# Design review: a minibinder against a cyanobacterial NERD domain-containing protein

## The starting design and how it sits

The starting design is a 71-residue minibinder against a NERD domain-containing protein from Cyanobacteriota. The target sequence may be just one domain of that protein. All structures and binding effects here are model predictions, and experiments could show something different.

Target sequence: MFITTGAFNDRGQRGEKIVWEKIKQAFYQRKCLIYWRYPIFPLRGKIRKEADILIVDSELGLVVIEVKSLLIDQIVSIQGHCWTYQNFYTGEGKPYQQAENQLFSLLEYFNQEPSLSNKIPAKVLIALPFITTKQWQTKGFHKLISNPPILFEDHLLSLETTRKIIQQAPGIIVGQKINNYQWNLILNTLSGTPILCKKTIKF

Starting design: GIELYLTIFRNEDGSFWILYSTPDDEDTKMLPVGKEEDVPTDLLRAVRPIIPDEDDLNYLRNILIDILENQ

Folding the sequences together gives this model.
């Protein structure tokens, strides 16, 4: 099932839409829920977070993908986790840390369930839909010691490559395959319950 | 005519999630609404690009009010 809060035809979200469409195709036959722009409400705060892409997969667990619609020349430098930008709406960011913080905020939803607490496999990736691996290597960024898992433009051209990179990305939480009990608890927590109303309205 | 598929969740904190789509949509839209009183206004604003007719929007508004009053 594919769920989005995404804005209609927003040009600033073109990169997110590309990644969204490729993820849907790559995961089409899997037992999963996939969200574009999932709203995350921290348990103690009023500050809403938002995951660009959230995959809830029966085998992979939780996957948060941070999408950056950057061109290669907009990345001036990368030092540790900090990316410095030019000609972008912000001068710097920590995209992997941002996605990691979103993942941990989601995992807090499960802390009171012993069957889920610290047992759900979970990982983070970055997607760069407008940057190729060749461009990344030409800039020398491939040599950085702390490179996160990245989906590049050329990876997104192949559904199999996209799946493999997501599947092979190292876990932040390593765990076993989610059983049916855990699956139903995760769905109920992330999708809202109870259902107040389900209708088809004809005009 | 237009068909709208609608699923409304009430969350424990009193907020709402509203899933909606048409038969032509591959994707289901999710509209988070913080307060029950805002559900009709926020959903009508969200579906206006799909349902531009004001009489149809008023029909939807009345359905939503009835759902919320009968919960």
């Amino acid at each position: 099932m594919f769920i989005t809060t995404g804005a209609f035809n927003d040009r600033g979200q073109r990169g997110e839409k590309i990644v969204w469409e490729k993820i849907k195709q790559a995961f089409y036959q899997r037992k999963c829920l996939i969200y574009w722009r999932y709203p995350i409400f921290p348990l103690r705060g009023k500050i809403r977070k938002e995951a660009d892409i959230l995959i809830v997969d029966s085998e992979l667990g939780l996957v948060v993908i941070e999408v950056k619609s950057l061109l290669i020349d907009q990345i001036v430098s990368i030092q540790g986790h900090c990316w410095t930008y030019q000609n972008f709406y912000t001068g710097e960011g920590k995209p992997y840390q941002q996605a990691e913080n979103q993942l941990f905020s989601l995992l807090e939803y499960f802390n009171q369930e012993p069957s889920l607490s610290n047992k759900i496999p979970a990982k983070v990736l970055i997607a760069l839909p407008f940057i190729t691996t060749k461009q990344w290597q030409t800039k020398g960024f491939h040599k950085l010691i702390s490179n996160p898992p990245i989906l590049f433009e050329d990876h997104l051209l192949s559904l199999e490559t996209t799946r493999k990179i997501i599947q092979q990305a190292p876990g932040i939480i390593v765990g076993q395959k989610i059983n049916n009990y855990q699956w139903n608890l995760i769905l109920n927590t992330l999708s809202g319950t109870p259902i107040l109303c389900k209708k088809t309205i004809k005009f | 005519g237009i068909e709208l598929y609608l699923t409304i969740f009430r969350n424990e904190d009193g907020s709402f999630w509203i899933l909606y789509s048409t038969p032509d949509d591959e994707d289901t839209k999710m509209l988070p609404v913080g307060k029950e009183e805002d559900v009709p206004t926020d959903l009508l604003r969200a579906v206006r690009p799909i349902i531009p007719d004001e009489d149809d929007l008023n029909y939807l508004r009345n359905i939503l009010i009835d759902i919320l009053e009968n919960q």

The binder meets both ends of the target chain by strand pairing. In its first strand, Ile2, Leu4 and Leu6 form backbone hydrogen bonds with target Phe203, Ile201 and Lys199. Its second helix covers the same stretch, with Asp56, Tyr59 and Leu60 around target Phe203 and Ile63 against target Ile201.

In the binder's third strand, Thr28 and Met30 pair with the target backbone around Phe2 and Thr4. Just before them, binder Asp27 reaches target Trp20 and Lys24. On the binder's second strand, Trp17 rests against target Tyr38, Leu190 and Ser191.

Each trial makes one or two swaps in the best design so far, called the parent.

## Along the target's C-terminal strand

Trial 1 puts isoleucine in place of binder Glu3. Think of it as a neutral swap for predicted binding. Glu3, on the first strand, lies against target Lys202 and forms a salt bridge with it, while isoleucine only grazes target Thr200, Ile201 and Lys202. The salt bridge seems to be worth little, or perhaps isoleucine's preference for strands offsets its loss. The swap is not kept.

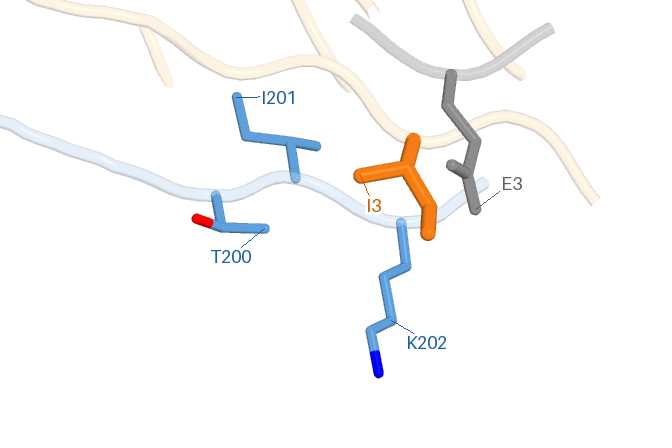
Isoleucine in place of binder Glu3, beside target Thr200, Ile201 and Lys202, with the old side chain gray, the new one orange and target residues blue. In every panel, a dashed line is a polar contact in that particular model; the text goes by what most predictions agree on, which may be fewer bonds.

Trial 2 puts aspartate in place of both Glu3 and Glu26. Carrying these swaps, the binder is expected to attach about as firmly as the parent. Asp3 keeps the salt bridge to target Lys202 but gives up the packing. In the loop, Asp26 no longer sits close to the like-charged target Glu21, and it brushes target Phe2. Other packing contacts come and go, so small effects may be cancelling. The parent stays.

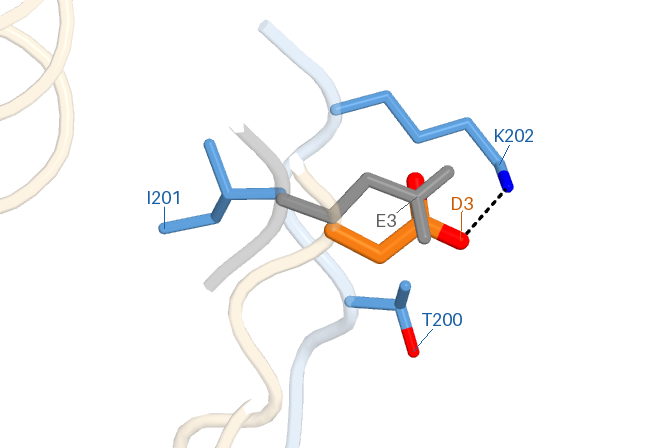
Aspartate in place of binder Glu3, with target Thr200, Ile201 and Lys202.

Trial 3 puts arginine in place of Gln71, at the binder's C-terminus. What this does to modelled binding, relative to the parent, is essentially nothing. Glutamine has no consistent contact with the target, and arginine only just reaches target Leu196. The new charge finds no partner, which fits the unchanged result, and the swap is dropped.

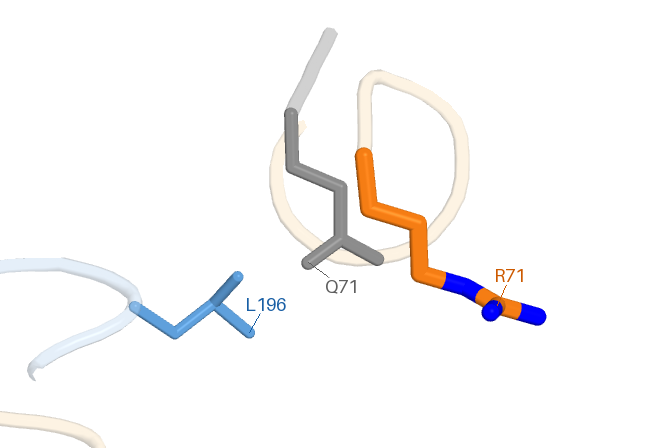
Arginine in place of binder Gln71, with target Leu196.

Trial 4 puts aspartate in place of binder Leu4. The predicted consequence is weakened binding. Leu4 pairs through its backbone with target Ile201, whereas the variant cannot be placed reliably on the target. Aspartate has the same backbone groups, but it is a poor strand former and would bring a charge near hydrophobic target residues. Either could undermine the pairing. Leu4 stays.

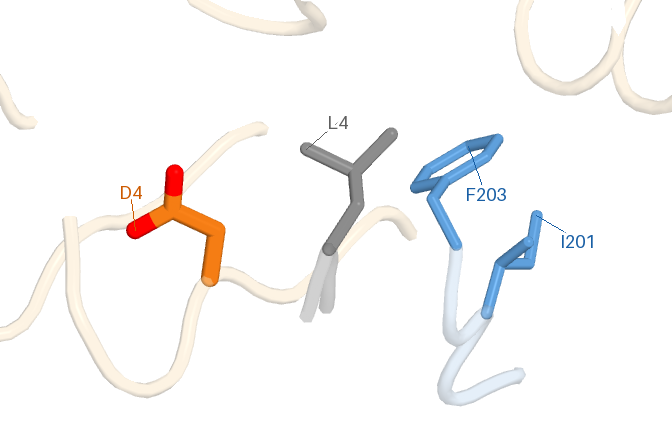
Aspartate in place of binder Leu4, laid onto the parent's pose, with target Ile201 and Phe203.

Trial 5 puts valine in place of Asp56, in the binder's second helix. This binder is computed to be a hit comparable to the parent. Both side chains rest against target Phe203. With valine, binder Leu6 also meets target Leu196, and Leu6 and Thr7 gain hydrogen bonds to the backbone of target Lys198. Neither these additions nor the greasier neighbour for the ring yields a clear advantage, so Asp56 stays.

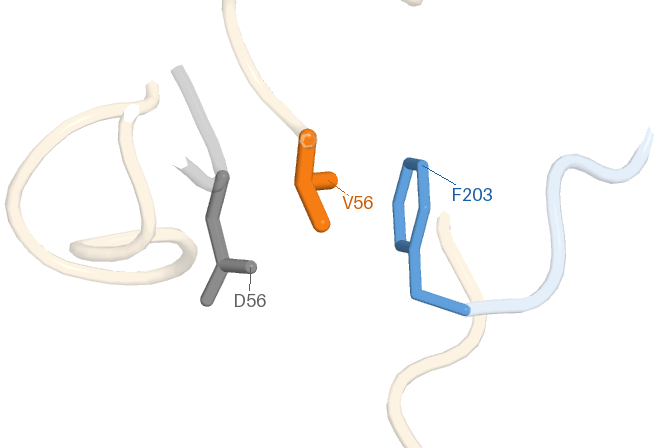
Valine in place of binder Asp56, with target Phe203.

Trial 6 puts leucine in place of binder Gln71. Think of this swap as a downgrade to predicted binding. The variant has no dependable pose, although the parent's glutamine has no regular target contact to lose. The contacts do not explain the result, and since arginine is tolerated, glutamine itself is not required. The parent is unchanged.

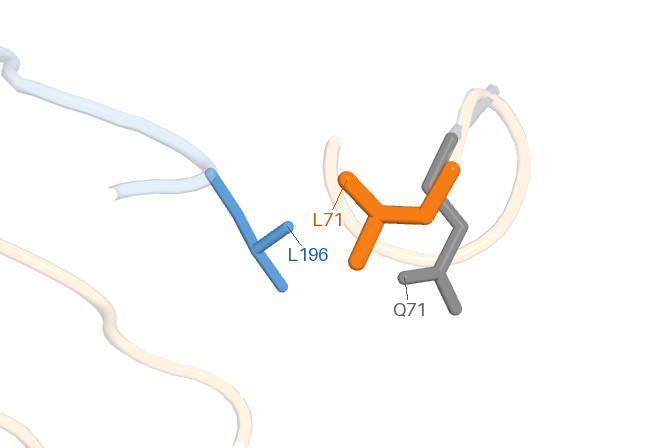
Leucine in place of binder Gln71, with target Leu196.

## The sheet face near target Tyr38

Trial 7 puts histidine in place of Asn11 and leucine in place of Met30. Carrying both, the binder is predicted to attach more firmly. On the first strand, Asn11 only skims target Gly192, while the larger histidine lightly touches target Tyr38 and the run from Thr189 to Gly192. On the third strand, Leu30 keeps methionine's packing against target Ile3 and Thr5 and its backbone bond to Thr4, but loses Pro39. Binder Glu26 also settles against target Phe2.

The histidine's wider reach may help, as may leucine's lower flexibility, but neither swap is tested alone. Both pass into the new parent.

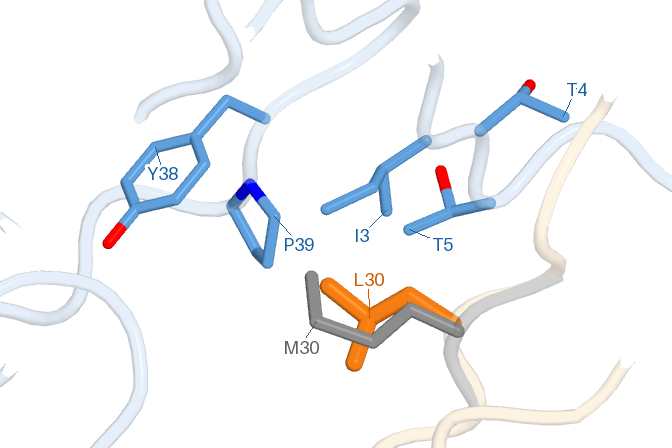
Leucine in place of binder Met30, with target Ile3, Thr4, Thr5, Tyr38 and Pro39.

Trial 8 puts glutamine in place of binder Trp17, on the second strand. What this does to computed binding is improve it. In the parent, the tryptophan lies against target Tyr38, Pro39 and Phe41. Glutamine trades that packing for a hydrogen bond to the backbone of target Leu190. Binder His11 now bonds to the backbone of target Ser191, and binder Leu6 and Thr7 to that of target Lys198. The Glu3 salt bridge and the Glu26 packing are lost.

A slimmer, polar side chain may let the sheet sit better against the target backbone. The Lys198 bonds are unlikely to be the whole reason, since they also appear in trial 5 without benefit. Gln17 is carried forward.

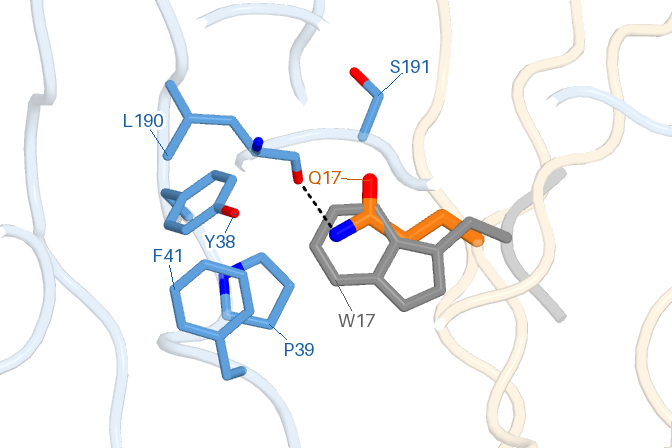
Glutamine in place of binder Trp17, with target Tyr38, Pro39, Phe41, Leu190 and Ser191.

## Beside target Trp20 and Phe203

Trial 9 puts methionine in place of binder Asp27. The modelled consequence is greatly weakened binding. From its loop, Asp27 hydrogen-bonds to target Trp20, forms a salt bridge with target Lys24 and nestles against both. Methionine would remove a possible repulsion from target Glu21, but it cannot replace the carboxylate's polar interactions, and no convincing bound arrangement emerges. Those interactions appear to outweigh the nearby like charge. Asp27 stays.

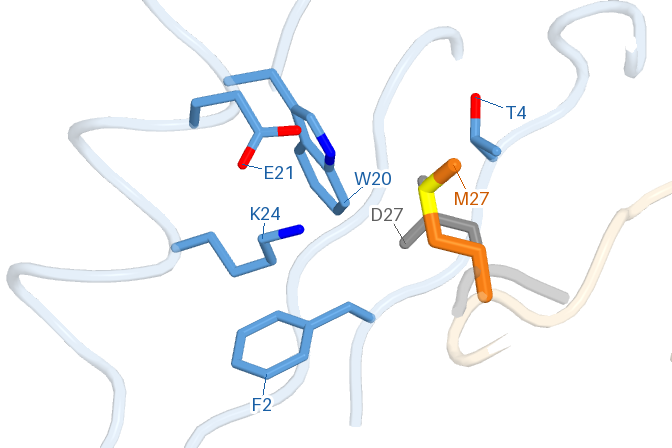
Methionine in place of binder Asp27, with target Phe2, Thr4, Trp20, Glu21 and Lys24.

Trial 10 puts lysine in place of Leu60, in the binder's second helix. This binder is predicted to be a far weaker hit than the parent. Leu60 forms part of the cradle for target Phe203, and with lysine the binder's position becomes uncertain. A charge is probably costly in this hydrophobic spot, and it may also disturb the binder's own fold. The swap is rejected.

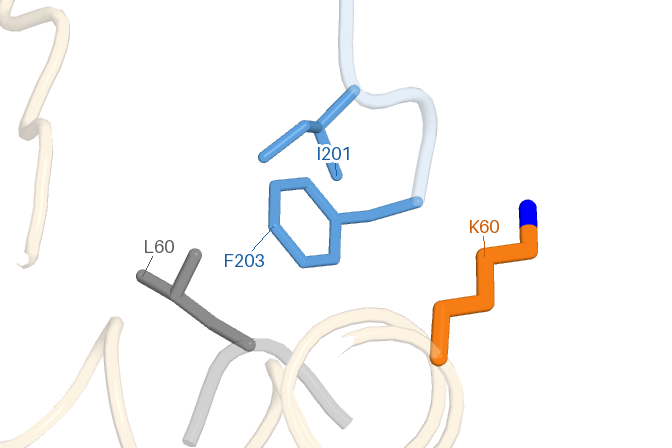
Lysine in place of binder Leu60, laid onto the parent's pose, with target Ile201 and Phe203.

## The loop after the target's first strand

Trial 11 puts arginine in place of binder Lys29, on the third strand. Think of it as an upgrade to expected binding. Lysine makes only glancing contact with target Gly6 and Phe8. Arginine lies against target Thr4 and Phe8 and hydrogen-bonds to the backbone of Gly6. Binder Tyr20 and Thr22 also close on target Phe8, and binder Pro49 meets target Asn9. Packing is lost between binder Leu6 and target Leu196, and between binder Asp27 and target Lys24.

The charge is unchanged, so the gain plausibly comes from the flat guanidinium group, with its broader surface and extra hydrogen-bond donors. Arg29 joins the parent.

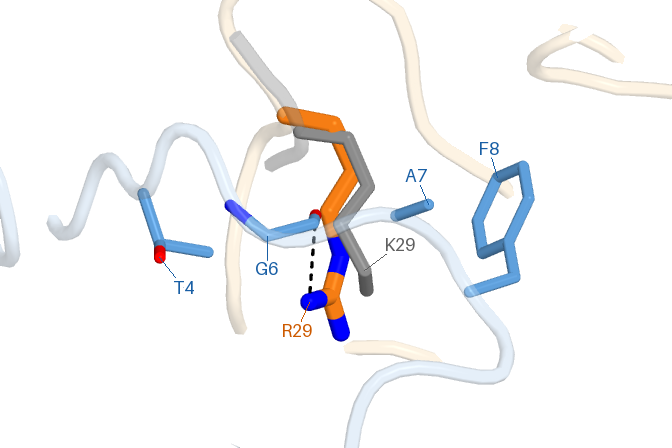
Arginine in place of binder Lys29, with target Thr4, Gly6, Ala7 and Phe8.

Trial 12 puts isoleucine in place of Leu19 and leucine in place of Tyr20, both on the binder's second strand. What the pair does to predicted binding is reduce it sharply. In the parent, Leu19 grazes target Ile3 and Tyr20 leans on target Phe8. The variant gives no trustworthy pose. Losing the aromatic partner for Phe8 could be responsible, as could a change in branching that upsets the sheet's packing, and the trial cannot separate the two. Neither swap is kept.

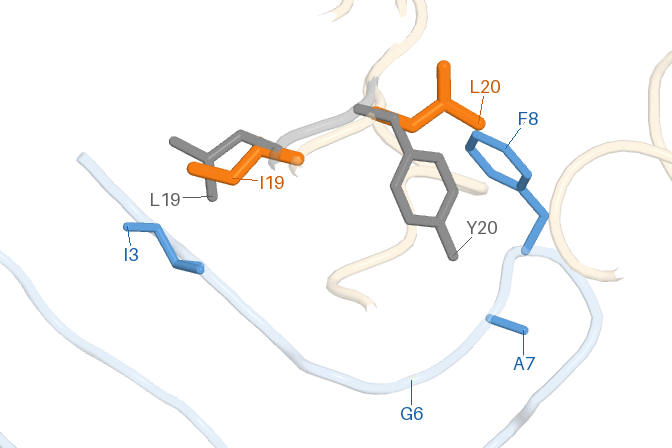
Isoleucine in place of binder Leu19 and leucine in place of Tyr20, laid onto the parent's pose, with target Ile3, Gly6, Ala7 and Phe8.

Trial 13 puts lysine in place of Val47, in the binder's first helix. Carrying it, the binder is expected to attach far less firmly. Val47 is only at the fringe of target Phe8, yet the variant cannot be positioned with confidence. So light a contact hardly accounts for the loss. A long, charged side chain may instead disrupt how the helix packs within the binder. Val47 stays.

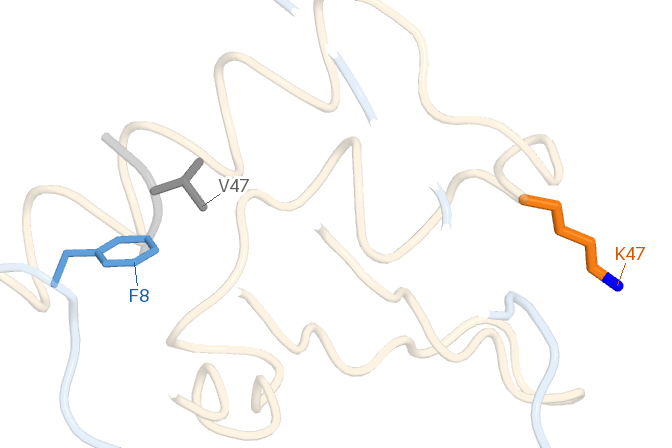
Lysine in place of binder Val47, laid onto the parent's pose, with target Phe8.

## The paired strand edges

Trial 14 puts phenylalanine in place of binder Ile2. The computed consequence is weakened binding. Both residues pair with the backbone of target Phe203 and pack against that residue, so the differences lie farther along the first strand. Binder Leu6 and Thr7 lose their bonds to target Lys198, binder Ile8 exchanges a backbone bond with target Ile195 for one with Cys197, and binder Phe9 picks up Ile195. The bulkier ring may push the strands into a less favorable alignment. Ile2 stays.

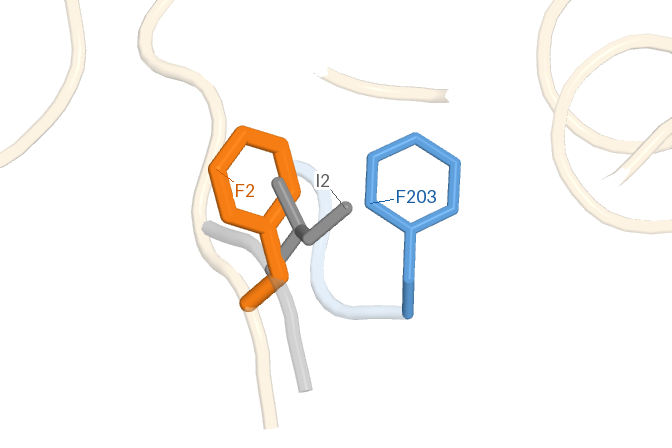
Phenylalanine in place of binder Ile2, with target Phe203.

Trial 15 puts glutamate in place of binder Leu30. This binder is modelled as a weaker hit than the parent. Leucine sits against target Ile3 and Thr5 and pairs with Thr4. With glutamate the pose shifts, leaving the residue in faint contact with target Asn180 and Asn184. The binder's first strand rearranges too, losing bonds to target Lys198 and Ile195 and gaining others to Tyr181 and Cys197. Since methionine and leucine both hold the original site, it seems to need a nonpolar side chain. The swap is discarded.

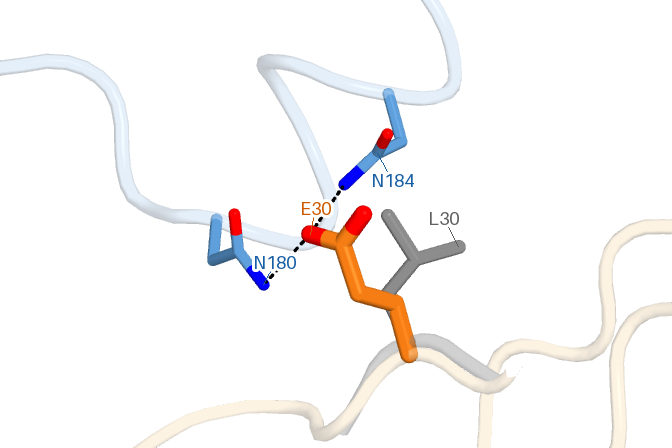
Glutamate in place of binder Leu30, with the parent laid onto the new pose, beside target Asn180 and Asn184.

## The whole interface

The best design comes from trial 11. It has histidine in place of Asn11, glutamine in place of Trp17, arginine in place of Lys29 and leucine in place of Met30. Its predicted binding is far better than the starting design's, and its interface is modelled with confidence.

Final design: GIELYLTIFRHEDGSFQILYSTPDDEDTRLLPVGKEEDVPTDLLRAVRPIIPDEDDLNYLRNILIDILENQ

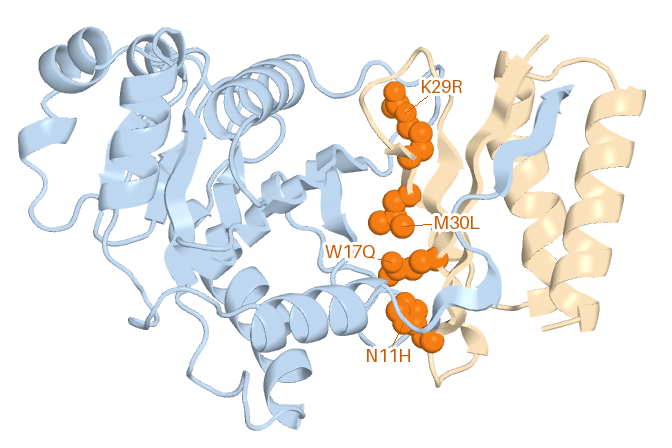
The final complex, with the target pale blue, the binder pale orange and the side chains that differ from the start as orange spheres.

The predictions favor a binder that pairs with both terminal strands of the target, using its first strand along target Thr193 to Phe203, and Thr28 and Leu30 against target Phe2 and Thr4. They favor aliphatic side chains beside those pairings, as at binder Ile2, Leu4, Leu30 and Leu60. Around target Phe8, the preferred arrangement has binder Arg29, with the aromatic Tyr20 and small, nonpolar Val47 left in place.

The favored polar residues have specific partners: binder Asp27 with target Trp20 and Lys24, and binder Gln17 with the backbone of target Leu190. Binder His11 bonds to target Arg44 and Ser191, though its separate contribution is untested. Binder positions 3 and 56 tolerate the swaps tried.

The predictions argue against aspartate at binder position 4, glutamate at 30 and lysine at 47 or 60, all of which put charge at a hydrophobic site. They also disfavor phenylalanine at 2, methionine at 27, leucine at 71 and the paired swaps at 19 and 20.